# Reshaping a nanobody against a sporulation protein

The target is the stage 0 sporulation protein A homolog from the Terrabacteria group, possibly a single domain of it. The binder is a nanobody. All structures and changes in binding described here come from computation, not from experiment.

Target sequence: MFTIMIIDDNEQLQIEIGNLLIANRYNIIKPKEFNNISKLIKEENPDLILLDINLPQDDGFKICTEVRSFSKVPIIFITSRNTNIDELMAITLGGDDFITKPYNTQILLARINSILKRAYPDDKNMDVVEHNDLKLNILSSTIEHNGNVCELTKNELKILHYMLMNKGKIVSRVDIMEHLWDSSLFVNDNTLTVNITRIRTKIEEIGVSDFIKTKRGQGYII

Starting nanobody: QVQLQESGGGLVQAGGSLRLSCAASGSLPGIIVMGWYRQAPGKEREFVAAISTQGRTIYADSVKGRFTISRDNAKNTVYLQMNSLKPEDTAVYYCAVYIFGDGLQEYWGQGTQVTVSS

A model of the two together, with the target as the first chain:
Amino acid sequence: MFTIMIIDDNEQLQIEIGNLLIANRYNIIKPKEFNNISKLIKEENPDLILLDINLPQDDGFKICTEVRSFSKVPIIFITSRNTNIDELMAITLGGDDFITKPYNTQILLARINSILKRAYPDDKNMDVVEHNDLKLNILSSTIEHNGNVCELTKNELKILHYMLMNKGKIVSRVDIMEHLWDSSLFVNDNTLTVNITRIRTKIEEIGVSDFIKTKRGQGYII
Amino acid sequence: QVQLQESGGGLVQAGGSLRLSCAASGSLPGIIVMGWYRQAPGKEREFVAAISTQGRTIYADSVKGRFTISRDNAKNTVYLQMNSLKPEDTAVYYCAVYIFGDGLQEYWGQGTQVTVSS
């Protein structure tokens, strides 16, 4: 299980990102003090760092260059600074990616996963989610059962992945649509019904029956 | 101490081309980004283009496809090739150099005038 350090002086944002990452099977470290970050990074040895440029007593560019004097640990900048120069400087100084606030949660997760896969290729593949012998591959947008493979559309992938993240819990239609809105996939109630039907058909085609159960008046459960 | 010398400005007819250059000299412990800004009379200074030591480039939307930035790391020189020039490109063009030493430091040239006649 990878450990991600979140270096941002906005406590509410640290909590929001932390909860997102915990829900996606990461350990998190949330520093409260920023004046000795390089020492903390050496002591905690995180697998990836999320770093804001604007910090109260230091800047993220300086922290990045200090870290690069002793570590190749992946660094993703997440910041309100949105100039073309800020992004170019971040990457040039040794950052691995640059994401402007407000961020899309699914894009953030995909970029973290992509960077971790490249940096630590001997670790388990983090882009596969499994439940009841159904395997979802997030990067290839495929489902698999007993060697049978089927492709999913972008909407179908996001819907099924959300259900898998909430396995054993009822997810409402509103929750699913709000999750898609966060991913810039604008799906109304009628389109949601069509997509769920298509997902059910595709899951049955590869040999898994009754994977998505309807809880009338409440939503869906897997 | 860093000194920036711009050159290549001047008067050109619309549709024409100019090539700006900016040579950085002095104590240069690590230039990480070089770029260009411009300022037309009565307007705020605006970003034009920048290039990193590794050759990554960024452009303002208003100049994409017409301007090309390049650099010679051995000479600490940045170039701006300006093609298909328009009267609205008329401005003083400033070289900017970004150096990381004890922190991020920004240096500006004195500017070179570009005038595009209709």

Residues are numbered sequentially along each chain, without an antibody numbering scheme.

The starting design sits on a largely hydrophobic, helical surface. In its first binding loop, CDR1, I32 and V33 together cover target L88, M89, T92 and L93. From CDR2, S52, R56 and I58 gather around target L88, while framework F47 meets target N84 and I85. In CDR3, Y98 rests on target I85 and M89, L104 on target F61 and M89, and F100 reaches target F61, K62, T65 and L93.

Each new design is made from, and compared with, the best so far: the working design.

## V33I and R56Y

Together, V33I and R56Y give a far better predicted binder. Isoleucine keeps valine's contacts with target L88 and M89 and adds I85, while binder position 56 shifts from target L88 to I91. Fuller hydrophobic coverage may outweigh the contacts lost by binder I32, F47 and Y98, though neither replacement can be credited alone. Both enter the working design.

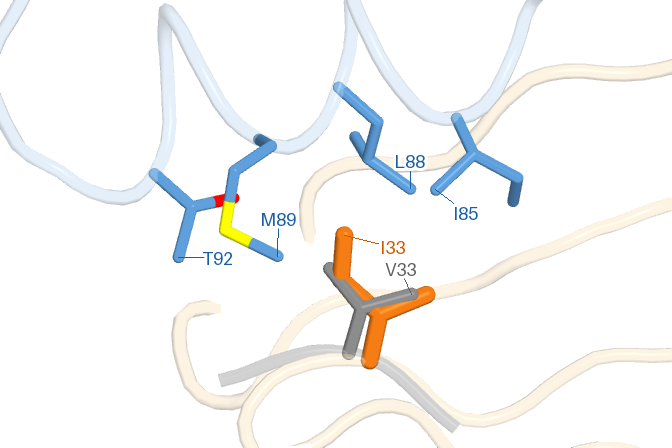
V33I beside target I85, L88, M89 and T92, with the old side chain gray, the new one orange and target residues blue. Dashes in these pictures mark polar contacts in a single prediction; the text follows the consensus of the predictions, so the two can differ.

## I33V and T57G

With I33V and T57G, the design is far inferior by the score. Valine gives up target I85, glycine loses a glancing contact with target L88, and binder Y56 leaves target I91. Reduced packing and a more flexible CDR2 could both contribute.

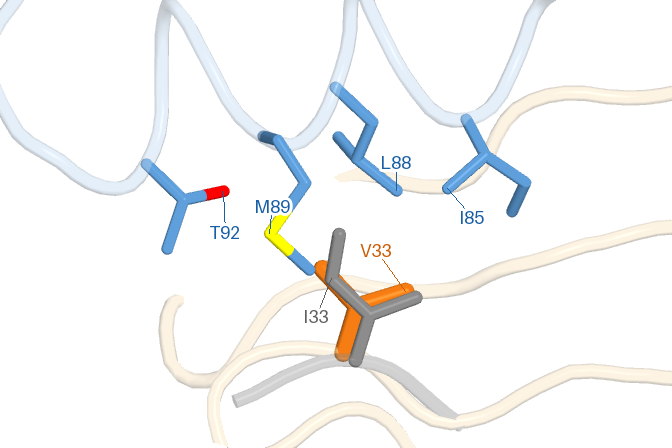
I33V with target I85, L88, M89 and T92.

## I58L and Y98E

Pairing I58L with Y98E makes a much poorer predicted binder. Beforehand, binder I58 lies against target N84 and L88, and binder Y98 against target I85. Afterward, the nanobody cannot be placed reliably. A charge beside hydrophobic I85 is a plausible cost, but there are no dependable new contacts to support that.

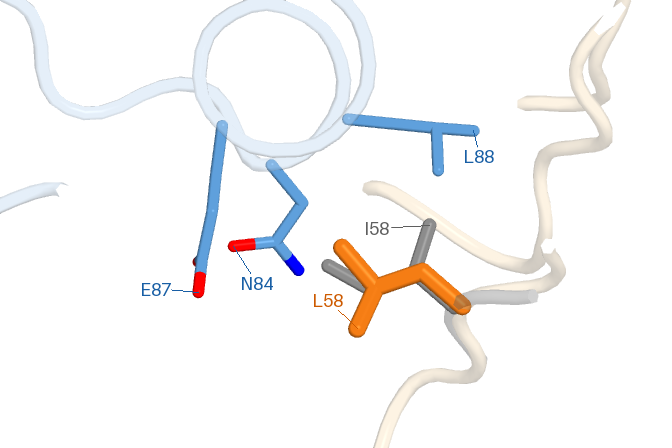
I58L near target N84, E87 and L88.

## G101Y

G101Y leaves the design about level by the score. Neither glycine nor tyrosine holds a consistent contact with the target, so the added ring seems to have nothing to rest on. The working design keeps glycine.

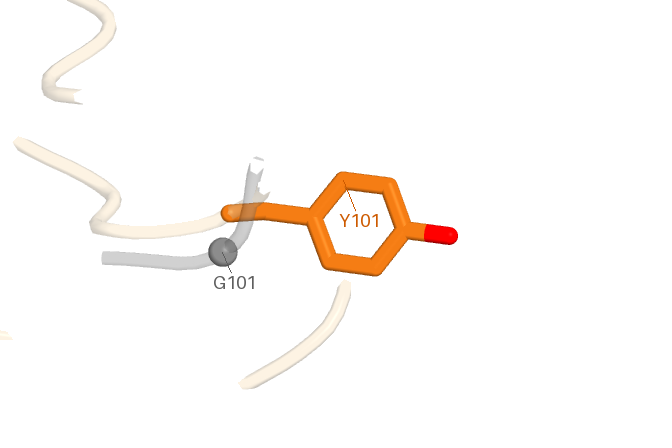
G101Y, with no target residue close enough to draw.

## S52Q

The single replacement S52Q yields a far poorer predicted binder. Serine touches target L88 and T92 and forms a hydrogen bond to T92, whereas glutamine retains only L88. Glutamine can form hydrogen bonds too, but its longer side chain probably puts the polar group in the wrong place.

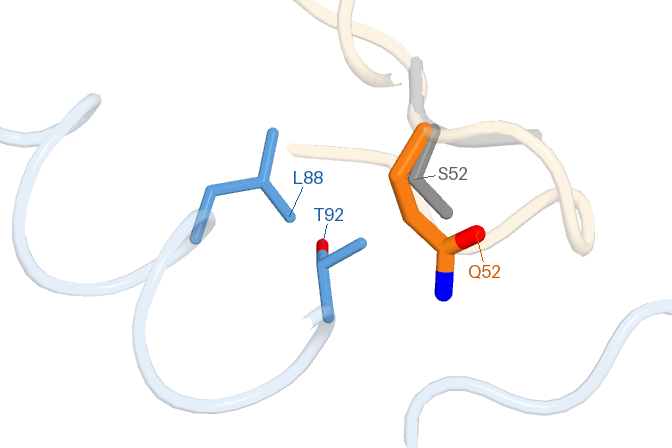
S52Q by target L88 and T92, with the old binder laid onto the new pose.

## L104Q

Predicted binding is essentially unchanged by L104Q. Glutamine preserves leucine's contact with target M89 and adds a hydrogen bond to target R81. That bond may only repay the cost of taking polar groups out of water. Leucine stays.

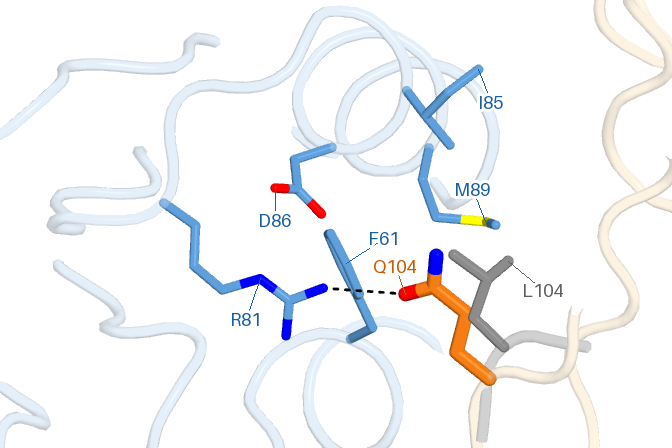
L104Q among target F61, R81, I85, D86 and M89.

## Y98F and L104F

The design carrying Y98F and L104F is roughly equal by the score. Binder position 98 still meets target I85 without its hydroxyl, and position 104 adds target I85 to M89. Binder F100 also picks up target D59 and M89. The extra contacts bring no clear advantage, and neither replacement is kept.

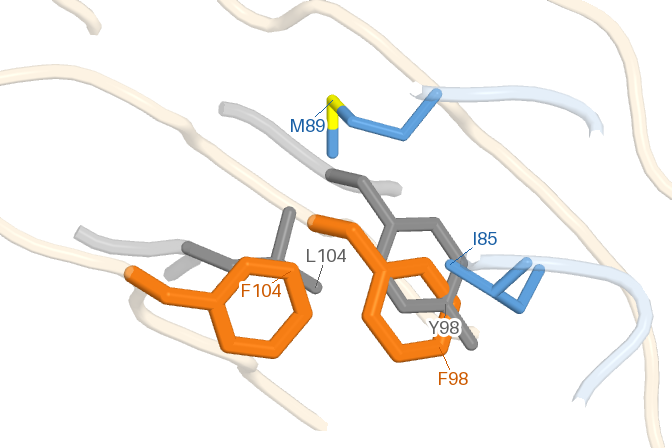
L104F and Y98F with target I85 and M89.

## A50M

A50M produces a poorer predicted binder. Alanine only grazes target I85 and L88, while methionine settles against I85. Meanwhile, target T92 loses binder I32 and gains binder Q54, suggesting that the added bulk shifts the surrounding fit.

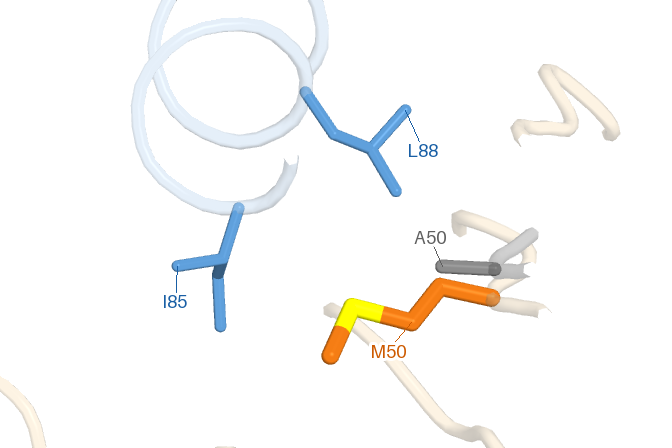
A50M next to target I85 and L88.

## F100L

With F100L, the design is superior by the score. Leucine keeps phenylalanine's contacts with target F61 and K62, though not L93 in this model, and binder Q54 and Y56 both gain target T92. A smaller hydrophobic side chain in CDR3 may let CDR2 seat more closely. The working design takes on L100.

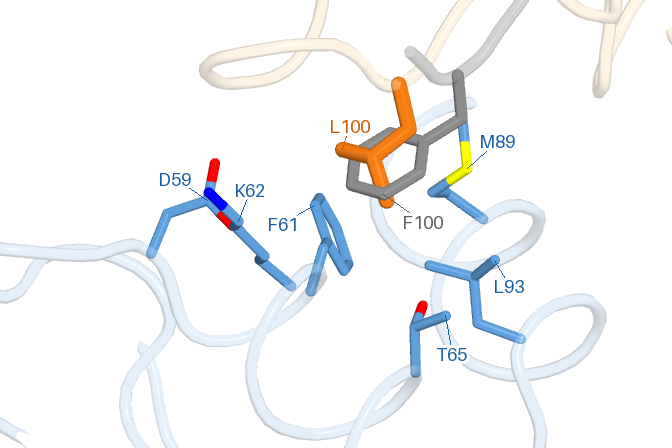
F100L among target D59, F61, K62, T65, M89 and L93.

## T53N and I58M

Combining T53N and I58M gives a better predicted binder. Binder position 53 only brushes target T92, before and after. At position 58, methionine keeps target N84 and trades L88 for E87, perhaps because its flexible, unbranched chain lies well along these polar side chains. The two effects cannot be separated, and both replacements are carried forward.

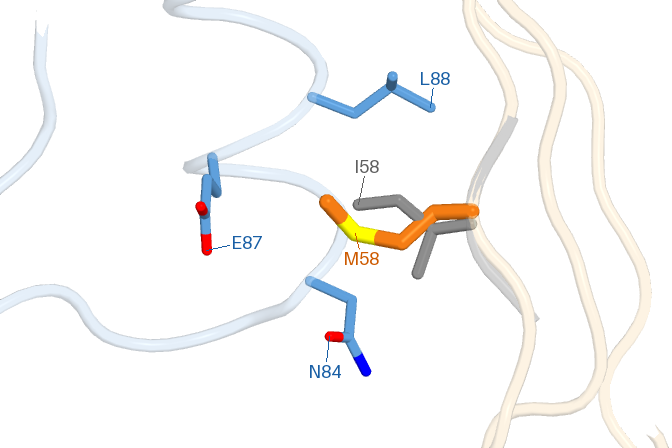
I58M beside target N84, E87 and L88.

## S52K and L100P

S52K with L100P is far inferior by the score, and no trustworthy bound arrangement emerges. In the working design, binder S52 hydrogen-bonds to target T92, and binder L100 now touches target L93 as well as F61 and K62. Lysine may be too long for serine's site, and proline may distort CDR3.

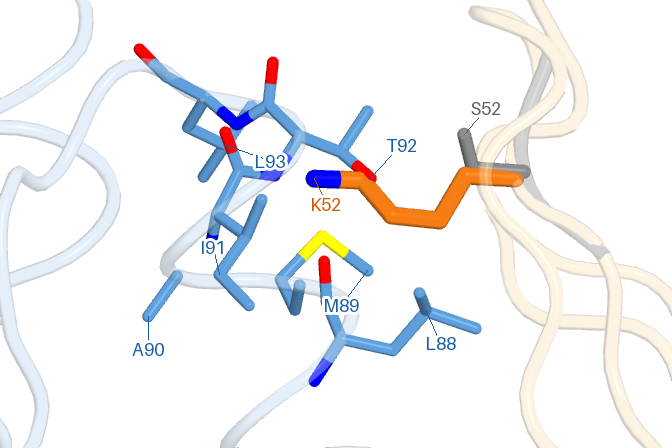
S52K near target L88, M89, I91 and T92, with the variant laid onto the earlier design's pose.

## L100R and G101D

A poorer predicted binder results from L100R and G101D. Arginine retains leucine's contacts and adds a salt bridge to target D59, but aspartate loses the backbone hydrogen bond that binder G101 makes to target K62 in the current working design. The new charge pair apparently cannot offset the costs of the two replacements.

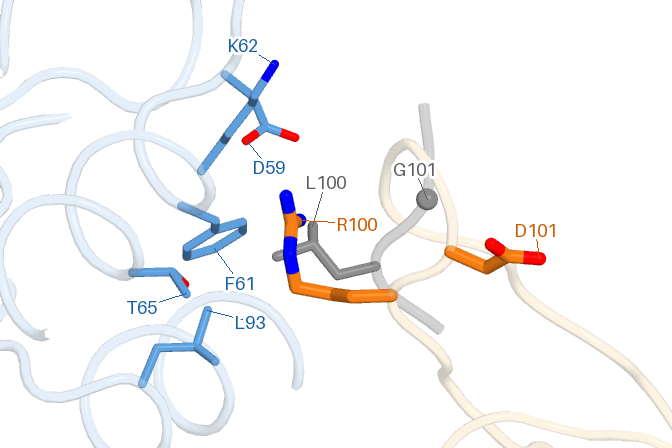
L100R and G101D with target D59, F61, K62, T65 and L93.

## I33L and Y98M

By the score, I33L plus Y98M is far inferior. Leucine still meets target I85, L88 and M89, methionine still meets I85, and binder Y37 and F47 gain contact with that residue too. These contacts do not explain the drop, though altered branching or loss of the ring could matter.

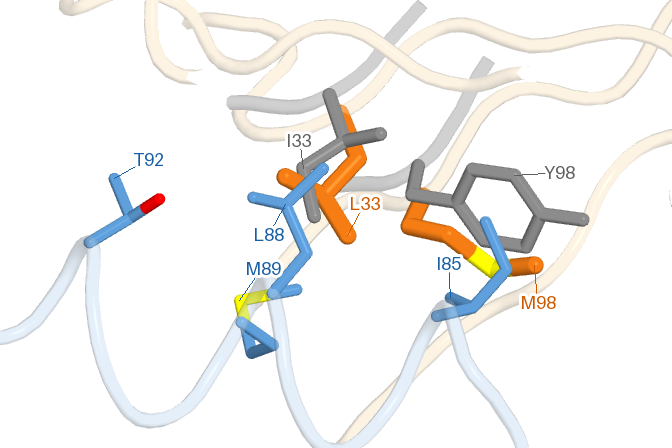
I33L and Y98M against target I85, L88, M89 and T92.

## A50K

A50K makes a much poorer predicted binder, whose position on the target is uncertain. Alanine sits just within reach of target I85 and L88. Lysine would bring both bulk and charge to that hydrophobic spot, which is probably hard to accommodate.

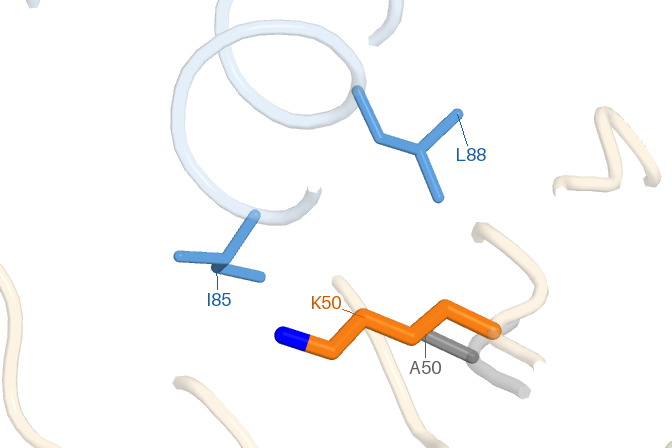
A50K with target I85 and L88.

## I32N and I33Y

The design with I32N and I33Y is far inferior by the score. The two isoleucines together cover target I85, L88, M89 and T92, and their replacement leaves no reliable model of the complex. Asparagine may be too polar here, tyrosine too large, or both.

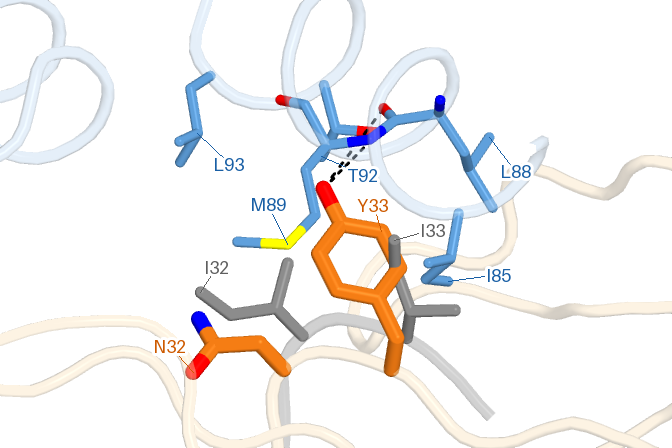
I33Y and I32N near target I85, L88, M89, T92 and L93.

## A50W

Introducing A50W gives a far poorer predicted binder. Where alanine skims target I85 and L88, tryptophan presses on target N84 and I85, and binder F47 loses its contact with N84. As with methionine and lysine, the likely problem is lack of room.

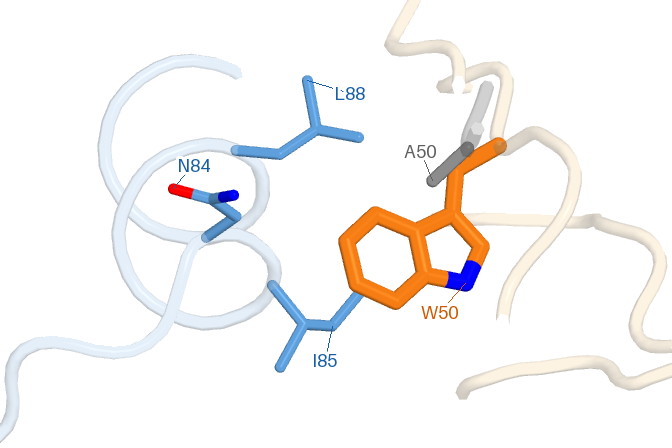
A50W beside target N84, I85 and L88.

## M58G and L104W

Together, M58G and L104W are inferior by the score. Glycine gives up methionine's contacts with target N84 and E87. Tryptophan lies against target F61, I85 and M89, which leucine now touches only lightly, and binder F47 gains target I85. The loss in CDR2 may outweigh these additions, although tryptophan could carry its own cost.

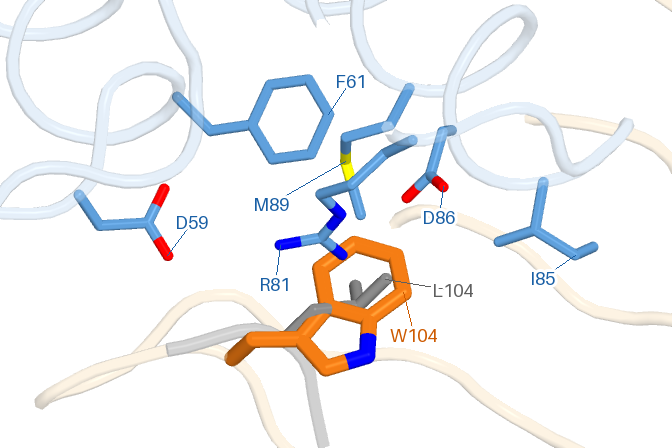
L104W among target D59, F61, R81, I85, D86 and M89.

## Y98R

Y98R leaves the nanobody a much poorer predicted binder. Arginine keeps tyrosine's contact with target I85 and forms a salt bridge with target D86, but it also approaches the positively charged target R81. Repulsion, or the exchange of a ring for a charge beside I85, may cost more than the bridge returns.

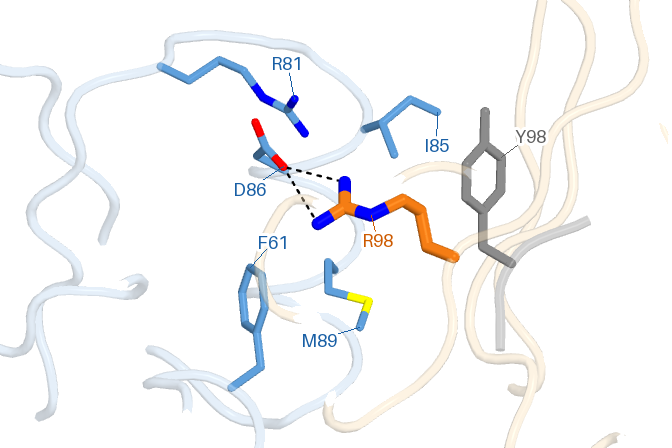
Y98R with target F61, R81, I85, D86 and M89.

## The final design

The best design overall carries V33I, T53N, R56Y, I58M and F100L. It is a far better predicted binder than the starting nanobody, and its interface is modelled with moderate confidence.

Final nanobody: QVQLQESGGGLVQAGGSLRLSCAASGSLPGIIIMGWYRQAPGKEREFVAAISNQGYTMYADSVKGRFTISRDNAKNTVYLQMNSLKPEDTAVYYCAVYILGDGLQEYWGQGTQVTVSS

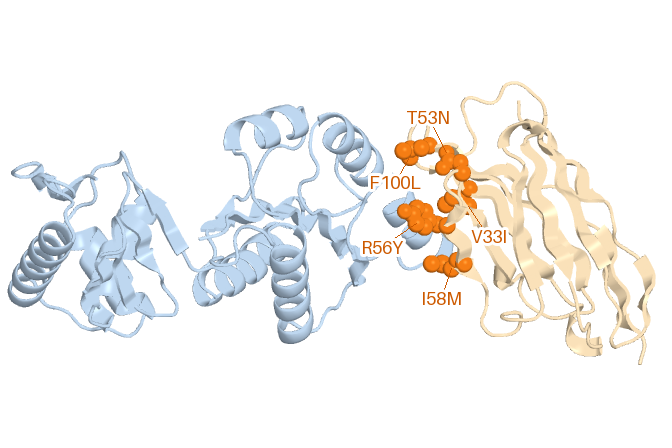
The whole final complex, with the target pale blue, the binder pale orange and side chains that differ from the start as orange spheres.

## What this target wants from a binder

The predictions favor closely fitted hydrophobic side chains over target I85, L88 and M89. Binder I32, I33 and Y98 cover this patch. Isoleucine at 33 and an aromatic ring at 98 appear preferred, although most alternatives come paired with other replacements.

In CDR2, they favor small residues at 50 and 52: alanine beside target I85 and L88, and serine for its hydrogen bond to target T92. Around these, binder Q54 bonds to the backbone of target T92, binder Y56 covers target I91 and T92, and binder M58 lies along target N84 and E87, with framework F47 also meeting N84.

In CDR3, leucine is favored over phenylalanine at 100, against target F61, K62 and L93, while binder G101 supplies a backbone hydrogen bond to K62. Position 104 appears more tolerant.

The predictions disfavor larger residues at binder positions 50 and 52 and a charge at 98. They also caution against counting on a new salt bridge or extra contacts, since designs with those gains can still be poorer predicted binders.